# Exploring substitutions in a nanobody against a Clostridium tetratricopeptide repeat protein

Target, a tetratricopeptide repeat protein from Clostridium: MGFLLNNDGENDFLLADTYSKDDIFWITLRGLISKGKIDEAEDMLFKEAEKNPSMEIYEIGEKMYSLLANKSEEELKKYNFSKEEIDLGLEDLKRLIDKHSL

Starting nanobody, numbered sequentially along the chain: QLQLVETGGGLVKPGGSLRLSCVVSGFISLRRPWAWVRQAPGKELEWVSTIWILFDETYYEDSVRGRFTISTDNAKNTLYLQMSSLKPEDTAVYYCARSGGADYYDVDYFDPWGQGTQVTVSS

Predicted starting complex, target first:
Amino acid sequence: MGFLLNNDGENDFLLADTYSKDDIFWITLRGLISKGKIDEAEDMLFKEAEKNPSMEIYEIGEKMYSLLANKSEEELKKYNFSKEEIDLGLEDLKRLIDKHSL
Amino acid sequence: QLQLVETGGGLVKPGGSLRLSCVVSGFISLRRPWAWVRQAPGKELEWVSTIWILFDETYYEDSVRGRFTISTDNAKNTLYLQMSSLKPEDTAVYYCARSGGADYYDVDYFDPWGQGTQVTVSS
Repeated sequence: MGFLLNNDGENDFLLADTYSKDDIFWITLRGLISKGKIDEAEDMLFKEAEKNPSMEIYEIGEKMYSLLANKSEEELKKYNFSKEEIDLGLEDLKRLIDKHSL
Repeated sequence: QLQLVETGGGLVKPGGSLRLSCVVSGFISLRRPWAWVRQAPGKELEWVSTIWILFDETYYEDSVRGRFTISTDNAKNTLYLQMSSLKPEDTAVYYCARSGGADYYDVDYFDPWGQGTQVTVSS
């Protein structure tokens, strides 16, 4: 969320969306993870990385896996996930992005 | 919560064909490999085939290469094994499973598993 701050007195009444496409994508992934939909979040990330490989998408993946790394092993197991899969997921993401950058 | 259910097994004559289906209760993840594994009576689990959708890669155990084809229909959340030129030695319970590791053939790292479907190839 953002504001048009160039005019005095207008920031209270105008909300300009300053979120980038990447910011909205990250918010969506975070929302899925908060609902325990980890496999769905991974699938969305990897579909986007396949379509639009970039360092920006890899960085979003790092943020997602960092969020998962902060969860306990017990919580991850509840969603059929493990901490070992974090390193494998980052490795797979890099492989996918490298495959498409040739 | 992820559940896998195999169907399509049965009795078939040598040289015949069957298509096995595995319906996934959630969805078929693109990143994680999906596999078929079989167990003949009195034998160890034997890896049969793996598909890695994300990388468009398929792998087959040597004895089934050219006769079996693994595929998916993501709209139906279903993994398939099309079996042709069936032989008596293909007789087994066939399971679908999700791979949790880097190796696409190591059954010790597969989780979860379906309940299995019986395939019997007999005159």

All structures and binding changes here come from computational prediction, not measurement.

## R31→G

Q: What happens when the binder's CDR1 arginine is reduced to glycine by R31→G?

A: The modelled interface deteriorates. R31 forms salt bridges with target E42, E85 and D92 and lies against F46 and G89. With glycine, the binder cannot be placed reliably, suggesting that this acidic patch needs a long, positive side chain. The starting design remains the parent sequence.

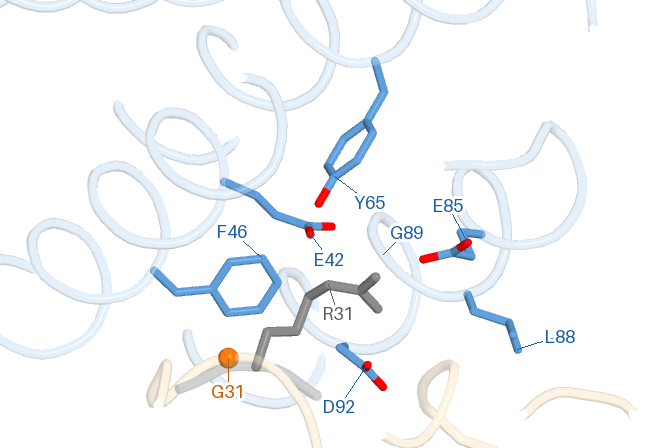
R31→G near target E42, F46, E85 and D92, with the old side chain gray, the new one orange and target residues blue. In every panel, a dashed line is a polar contact in that particular model; the text follows the consensus of the predictions, so the two can differ.

## F27→E

Q: How does an acid in CDR1 fare, through F27→E?

A: This variant scores below the parent sequence. The F27 ring rests on target D39, E40 and D43. Glutamate probably repels those acids, and the binding arrangement becomes uncertain, so F27 stays.

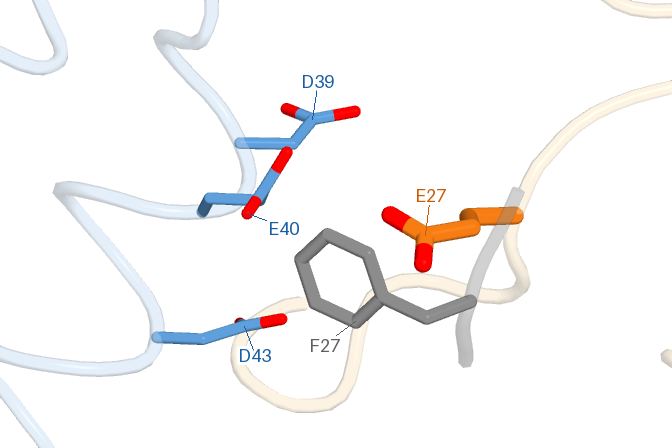
F27→E beside target D39, E40 and D43.

## L54→Y/E57→V

Q: What does the CDR2 pair L54→Y/E57→V do?

A: Predicted binding is reduced, and neither substitution is kept. Binder L54 makes hydrophobic contact with target F46 and L96, while binder E57 pairs with target R95. The variant has no dependable docking position. Crowding by tyrosine or loss of the charge could be responsible.

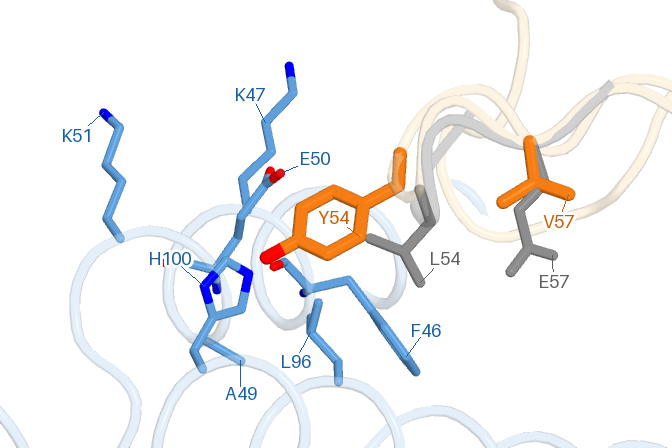
L54→Y/E57→V laid onto the parent sequence's pose, near target F46, E50 and L96.

## G100→K

Q: Does adding a positive charge to CDR3 with G100→K change binding?

A: The modelled interface improves. Glycine only grazes target E85, whereas lysine lies along E84, E85 and L88 and forms a salt bridge with E84. Its reach and charge seem to suit this acidic helix, although contacts also shift in CDR1 and CDR2. This variant becomes the parent sequence.

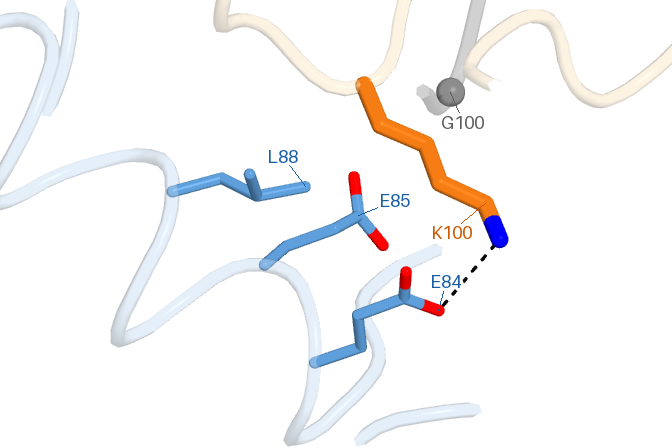
G100→K with target E84, E85 and L88.

## G101→L

Q: What about the next CDR3 glycine, with G101→L?

A: The substitution is predicted to be deleterious. Glycine sits at the edge of contact with target D92. Leucine reaches target L88, but binder R31, L54 and F55 lose packing against target D43, K47 and E50, respectively. The added bulk may nudge the other loops out of position, and G101 is retained.

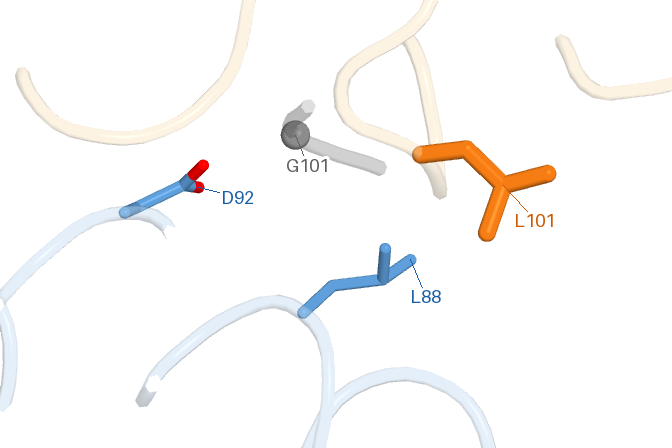
G101→L near target L88 and D92.

## E57→D

Q: Does shortening a CDR2 acid with E57→D matter?

A: Predicted binding is essentially unchanged. In the current parent sequence, E57 forms a salt bridge with target K99, which the shorter aspartate hardly reaches. That bridge apparently contributes little. E57 stays.

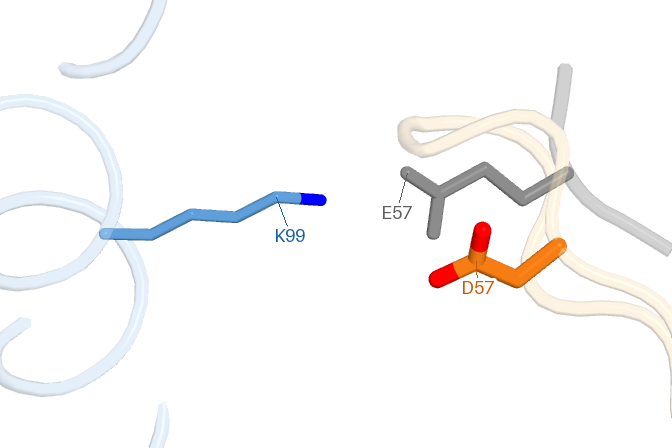
E57→D beside target K99.

## L30→P/R31→V

Q: How does CDR1 respond to L30→P/R31→V?

A: The pair scores below the parent sequence and is dropped. Both original residues hydrogen-bond through their backbones to target D43, and R31 pairs with target E42 and D92. No convincing bound arrangement emerges for the variant. Proline lacks a backbone NH and valine lacks a charge, so either could be the cause.

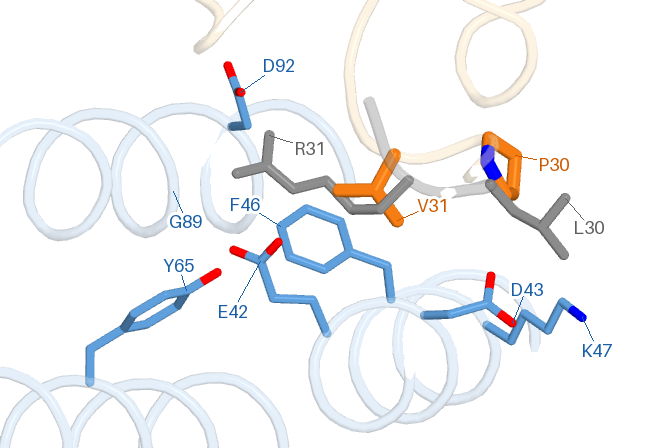
L30→P/R31→V with target E42, D43, F46 and D92.

## L30→V

Q: What does L30→V do on its own?

A: Predicted binding is improved. Valine preserves the backbone hydrogen bond to target D43 but rests against K47, where leucine was leaning on D43. A compact hydrophobic group may fit better beside lysine's hydrocarbon stem than a larger one does against an acid. V30 joins K100 in the parent sequence.

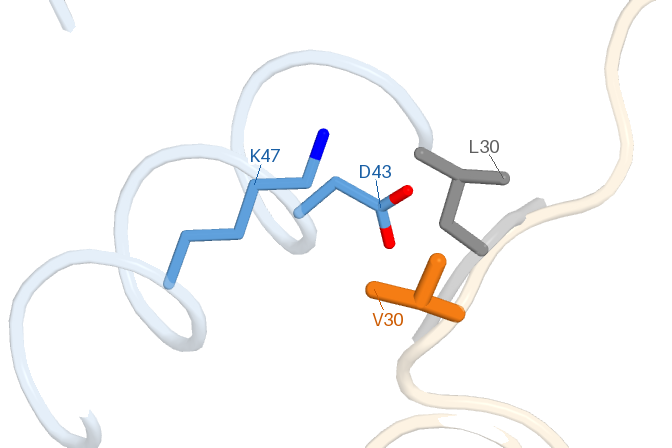
L30→V beside target D43 and K47.

## F55→L

Q: What follows from removing a CDR2 aromatic ring with F55→L?

A: The change is predicted to be neutral. F55 covers target R95 and L96, and its backbone hydrogen-bonds to K99. Leucine loses that bond but touches L96 and K99, so hydrophobic cover of L96 may be enough. The parent sequence keeps F55.

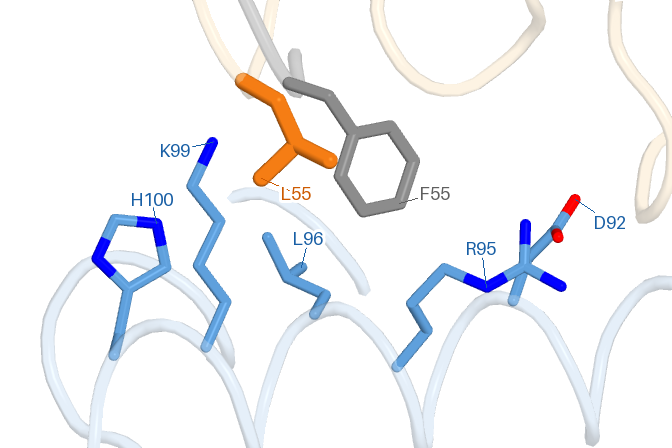
F55→L near target R95, L96 and K99.

## Y59→D

Q: How does trading a CDR2 tyrosine for an acid, Y59→D, play out?

A: The modelled interface deteriorates. Y59 only brushes target R95, and aspartate finds no lasting partner. Farther away, binder R31 loses its backbone bond to target D43, and binder K100 its salt bridge to target E84. Tyrosine may support the binder's shape, or an added acid may be unwelcome near this acidic surface. Y59 is kept.

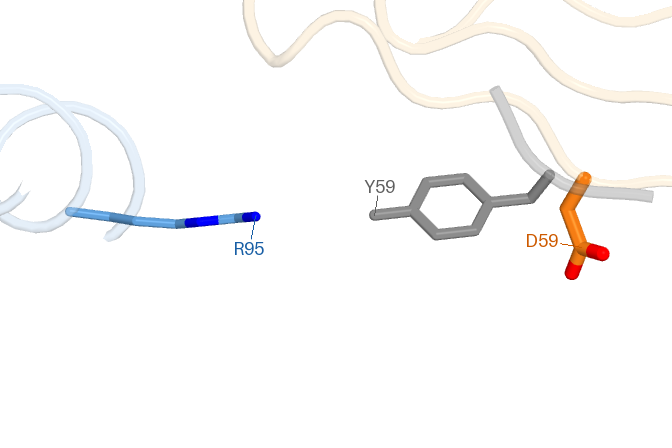
Y59→D with target R95.

## R31→K/L54→I

Q: What comes of two conservative substitutions, R31→K/L54→I, in CDR1 and CDR2?

A: This variant scores far above the parent sequence and replaces it. Like arginine, K31 forms salt bridges with target E42 and D92, touches F46 and bonds through its backbone to D43. Like leucine, I54 sits against target F46, E50 and L96. Binder F55 gains contact with target D92, but such similar contacts do not explain so large a gain, and neither substitution can be credited alone.

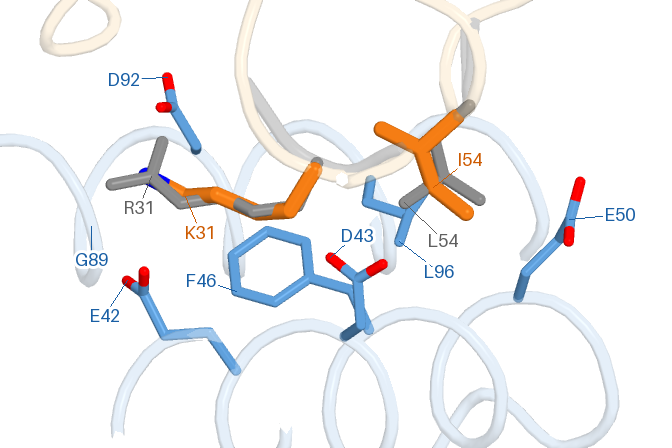
R31→K/L54→I among target E42, D43, F46, E50, D92 and L96.

## S29→R

Q: What is the effect of another positive charge in CDR1, S29→R?

A: Predicted binding is sharply reduced. Serine hydrogen-bonds to target D43. Arginine gives up that bond, lying against D43 and forming a salt bridge with E40. Meanwhile, binder R98 loses its bridge to target D39, and binder Y109 leaves target L88. A small polar residue seems to fit better here than a bulky complementary charge, and S29 stays.

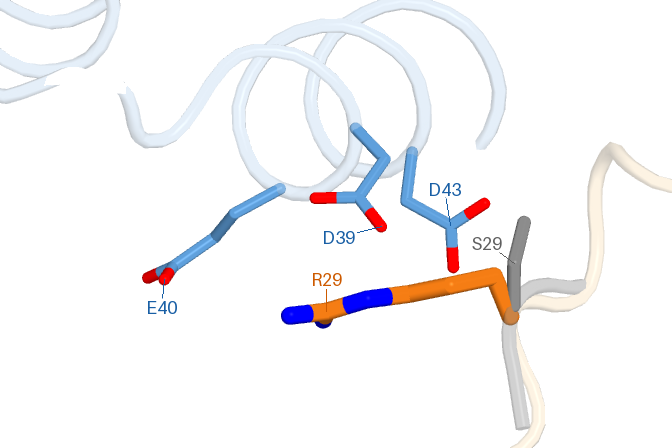
S29→R near target D39, E40 and D43.

## W52→Y

Q: How does a smaller CDR2 aromatic compare, through W52→Y?

A: It scores below the parent sequence. Tryptophan rests against target D92, while tyrosine makes no consistent contact, and binder Y109 also loses target L88. The larger ring is probably needed to span the gap, and W52 is retained.

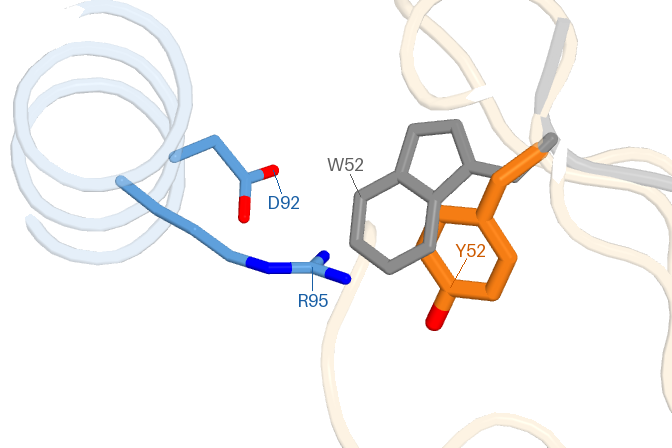
W52→Y with target D92 and R95.

## F55→Y/Y109→D

Q: What happens with F55→Y/Y109→D, spanning CDR2 and CDR3?

A: The pair is predicted to be strongly deleterious and is discarded. Y55 keeps phenylalanine's contacts and adds a hydrogen bond to the backbone of target D92. D109 loses tyrosine's contact with target L88, and binder R32 comes away from target F81. Replacing hydrophobic cover with an acid is a plausible cause, but this variant cannot separate the two substitutions.

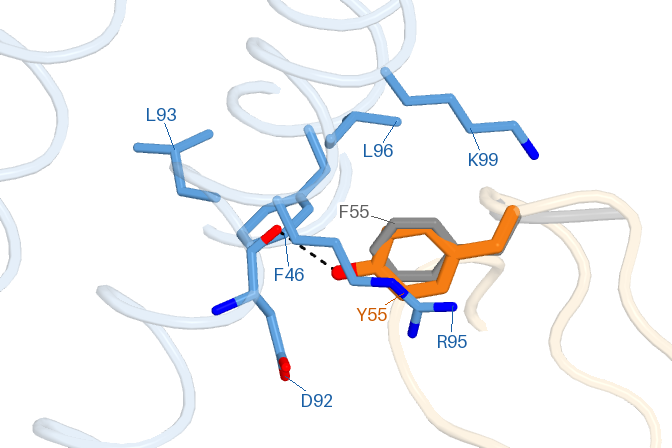
F55→Y among target D92, R95, L96 and K99.

## G101→Q

Q: How does a polar side chain fare in CDR3, with G101→Q?

A: The modelled interface deteriorates. Where glycine just skims target D92, glutamine contacts L88, but binder Y109 loses that same leucine and binder K100 loses its packing on target E85. Both leucine and glutamine score below glycine, which suggests that position 101 needs small size or backbone flexibility. G101 stays.

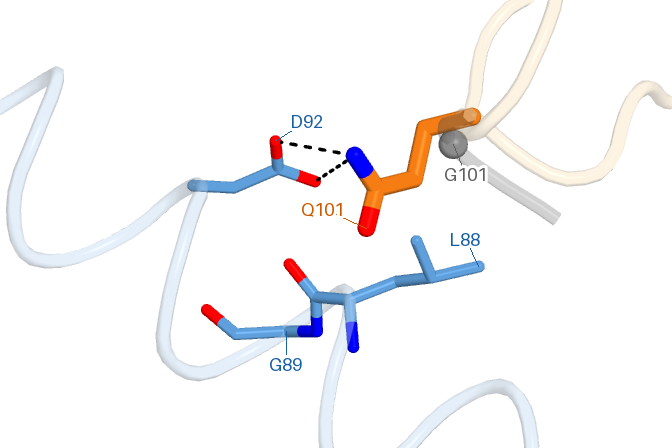
G101→Q near target L88, G89 and D92.

## V30→S/A102→R

Q: What does V30→S/A102→R do across CDR1 and CDR3?

A: Predicted binding is reduced. S30 keeps the backbone bond to target D43 and adds another hydrogen bond to it, but loses valine's contact with K47. R102 touches target L88 as alanine does and adds a salt bridge to E84, while binder Y109 loses L88. The new polar bonds may not repay the lost packing, though each substitution's share is unknown. Neither is carried forward.

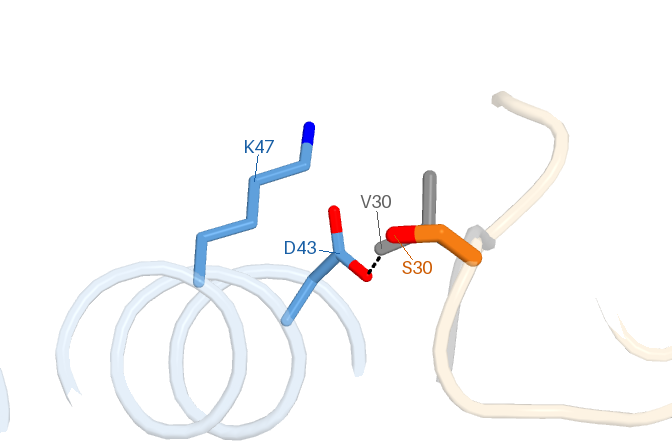
V30→S beside target D43 and K47.

## Y59→D with K31 and I54 in place

Q: Does Y59→D behave differently now that the parent sequence carries K31 and I54?

A: This time it scores far below the parent sequence. Aspartate again loses tyrosine's faint contact with target R95. Despite some new CDR1 contacts, binder K31 and R32 both lose their salt bridges to target E42, and binder W52 loses target D92. Both Y59→D variants thus point to an indirect effect on how the binder sits, and Y59 remains.

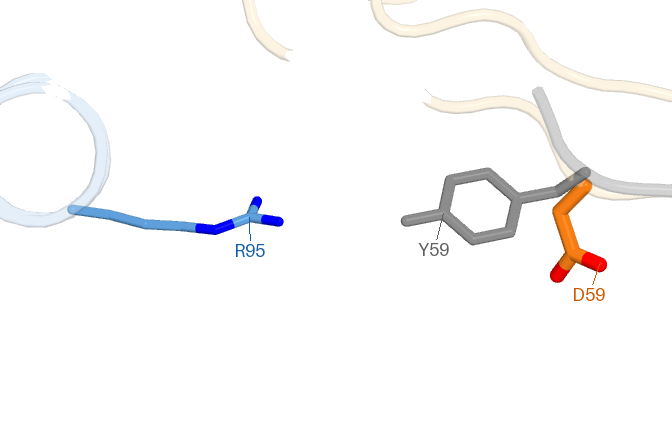
Y59→D beside target R95.

## The resulting design and what the target favors

The best design carries L30→V/R31→K/L54→I/G100→K. It scores far above the starting nanobody, and its interface is predicted with confidence.

Final sequence: QLQLVETGGGLVKPGGSLRLSCVVSGFISVKRPWAWVRQAPGKELEWVSTIWIIFDETYYEDSVRGRFTISTDNAKNTLYLQMSSLKPEDTAVYYCARSKGADYYDVDYFDPWGQGTQVTVSS

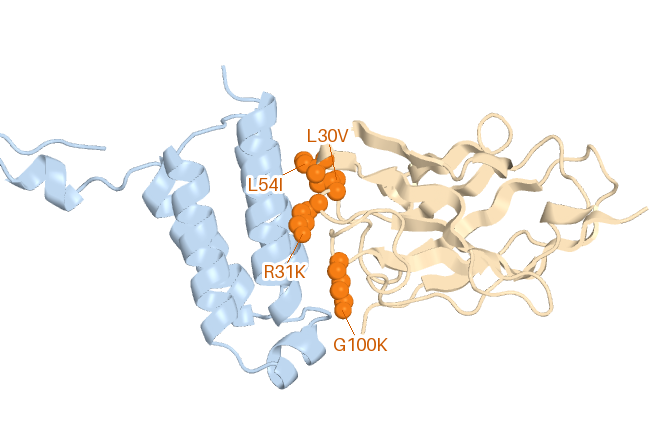
The final complex, with the target pale blue, the binder pale orange and side chains that differ from the start as orange spheres.

The predictions favor positive side chains placed where they reach the target's acids. Binder K31 pairs with target E42 and D92, R32 with E42 and E85, R98 with D39, and K100 with E84. Around target D43, they favor a binder with a ring at 27, a small hydrogen-bonding serine at 29, a compact valine at 30, and backbone hydrogen bonds from 30 and 31.

Hydrophobic contacts complete the modelled interface. Binder I54 meets target F46 and L96, the large W52 ring reaches D92, and A102 and Y109 cover L88. There is some latitude at binder position 55, where phenylalanine and leucine score alike, and at 57, where either acid serves.

The predictions argue against acids at binder positions 27 and 59, losing the positive side chain at 31, shrinking the ring at 52, and adding bulk at 29 or 101. Several variants gain a salt bridge or hydrogen bond and still score lower, so weigh each new contact against those lost elsewhere in the interface.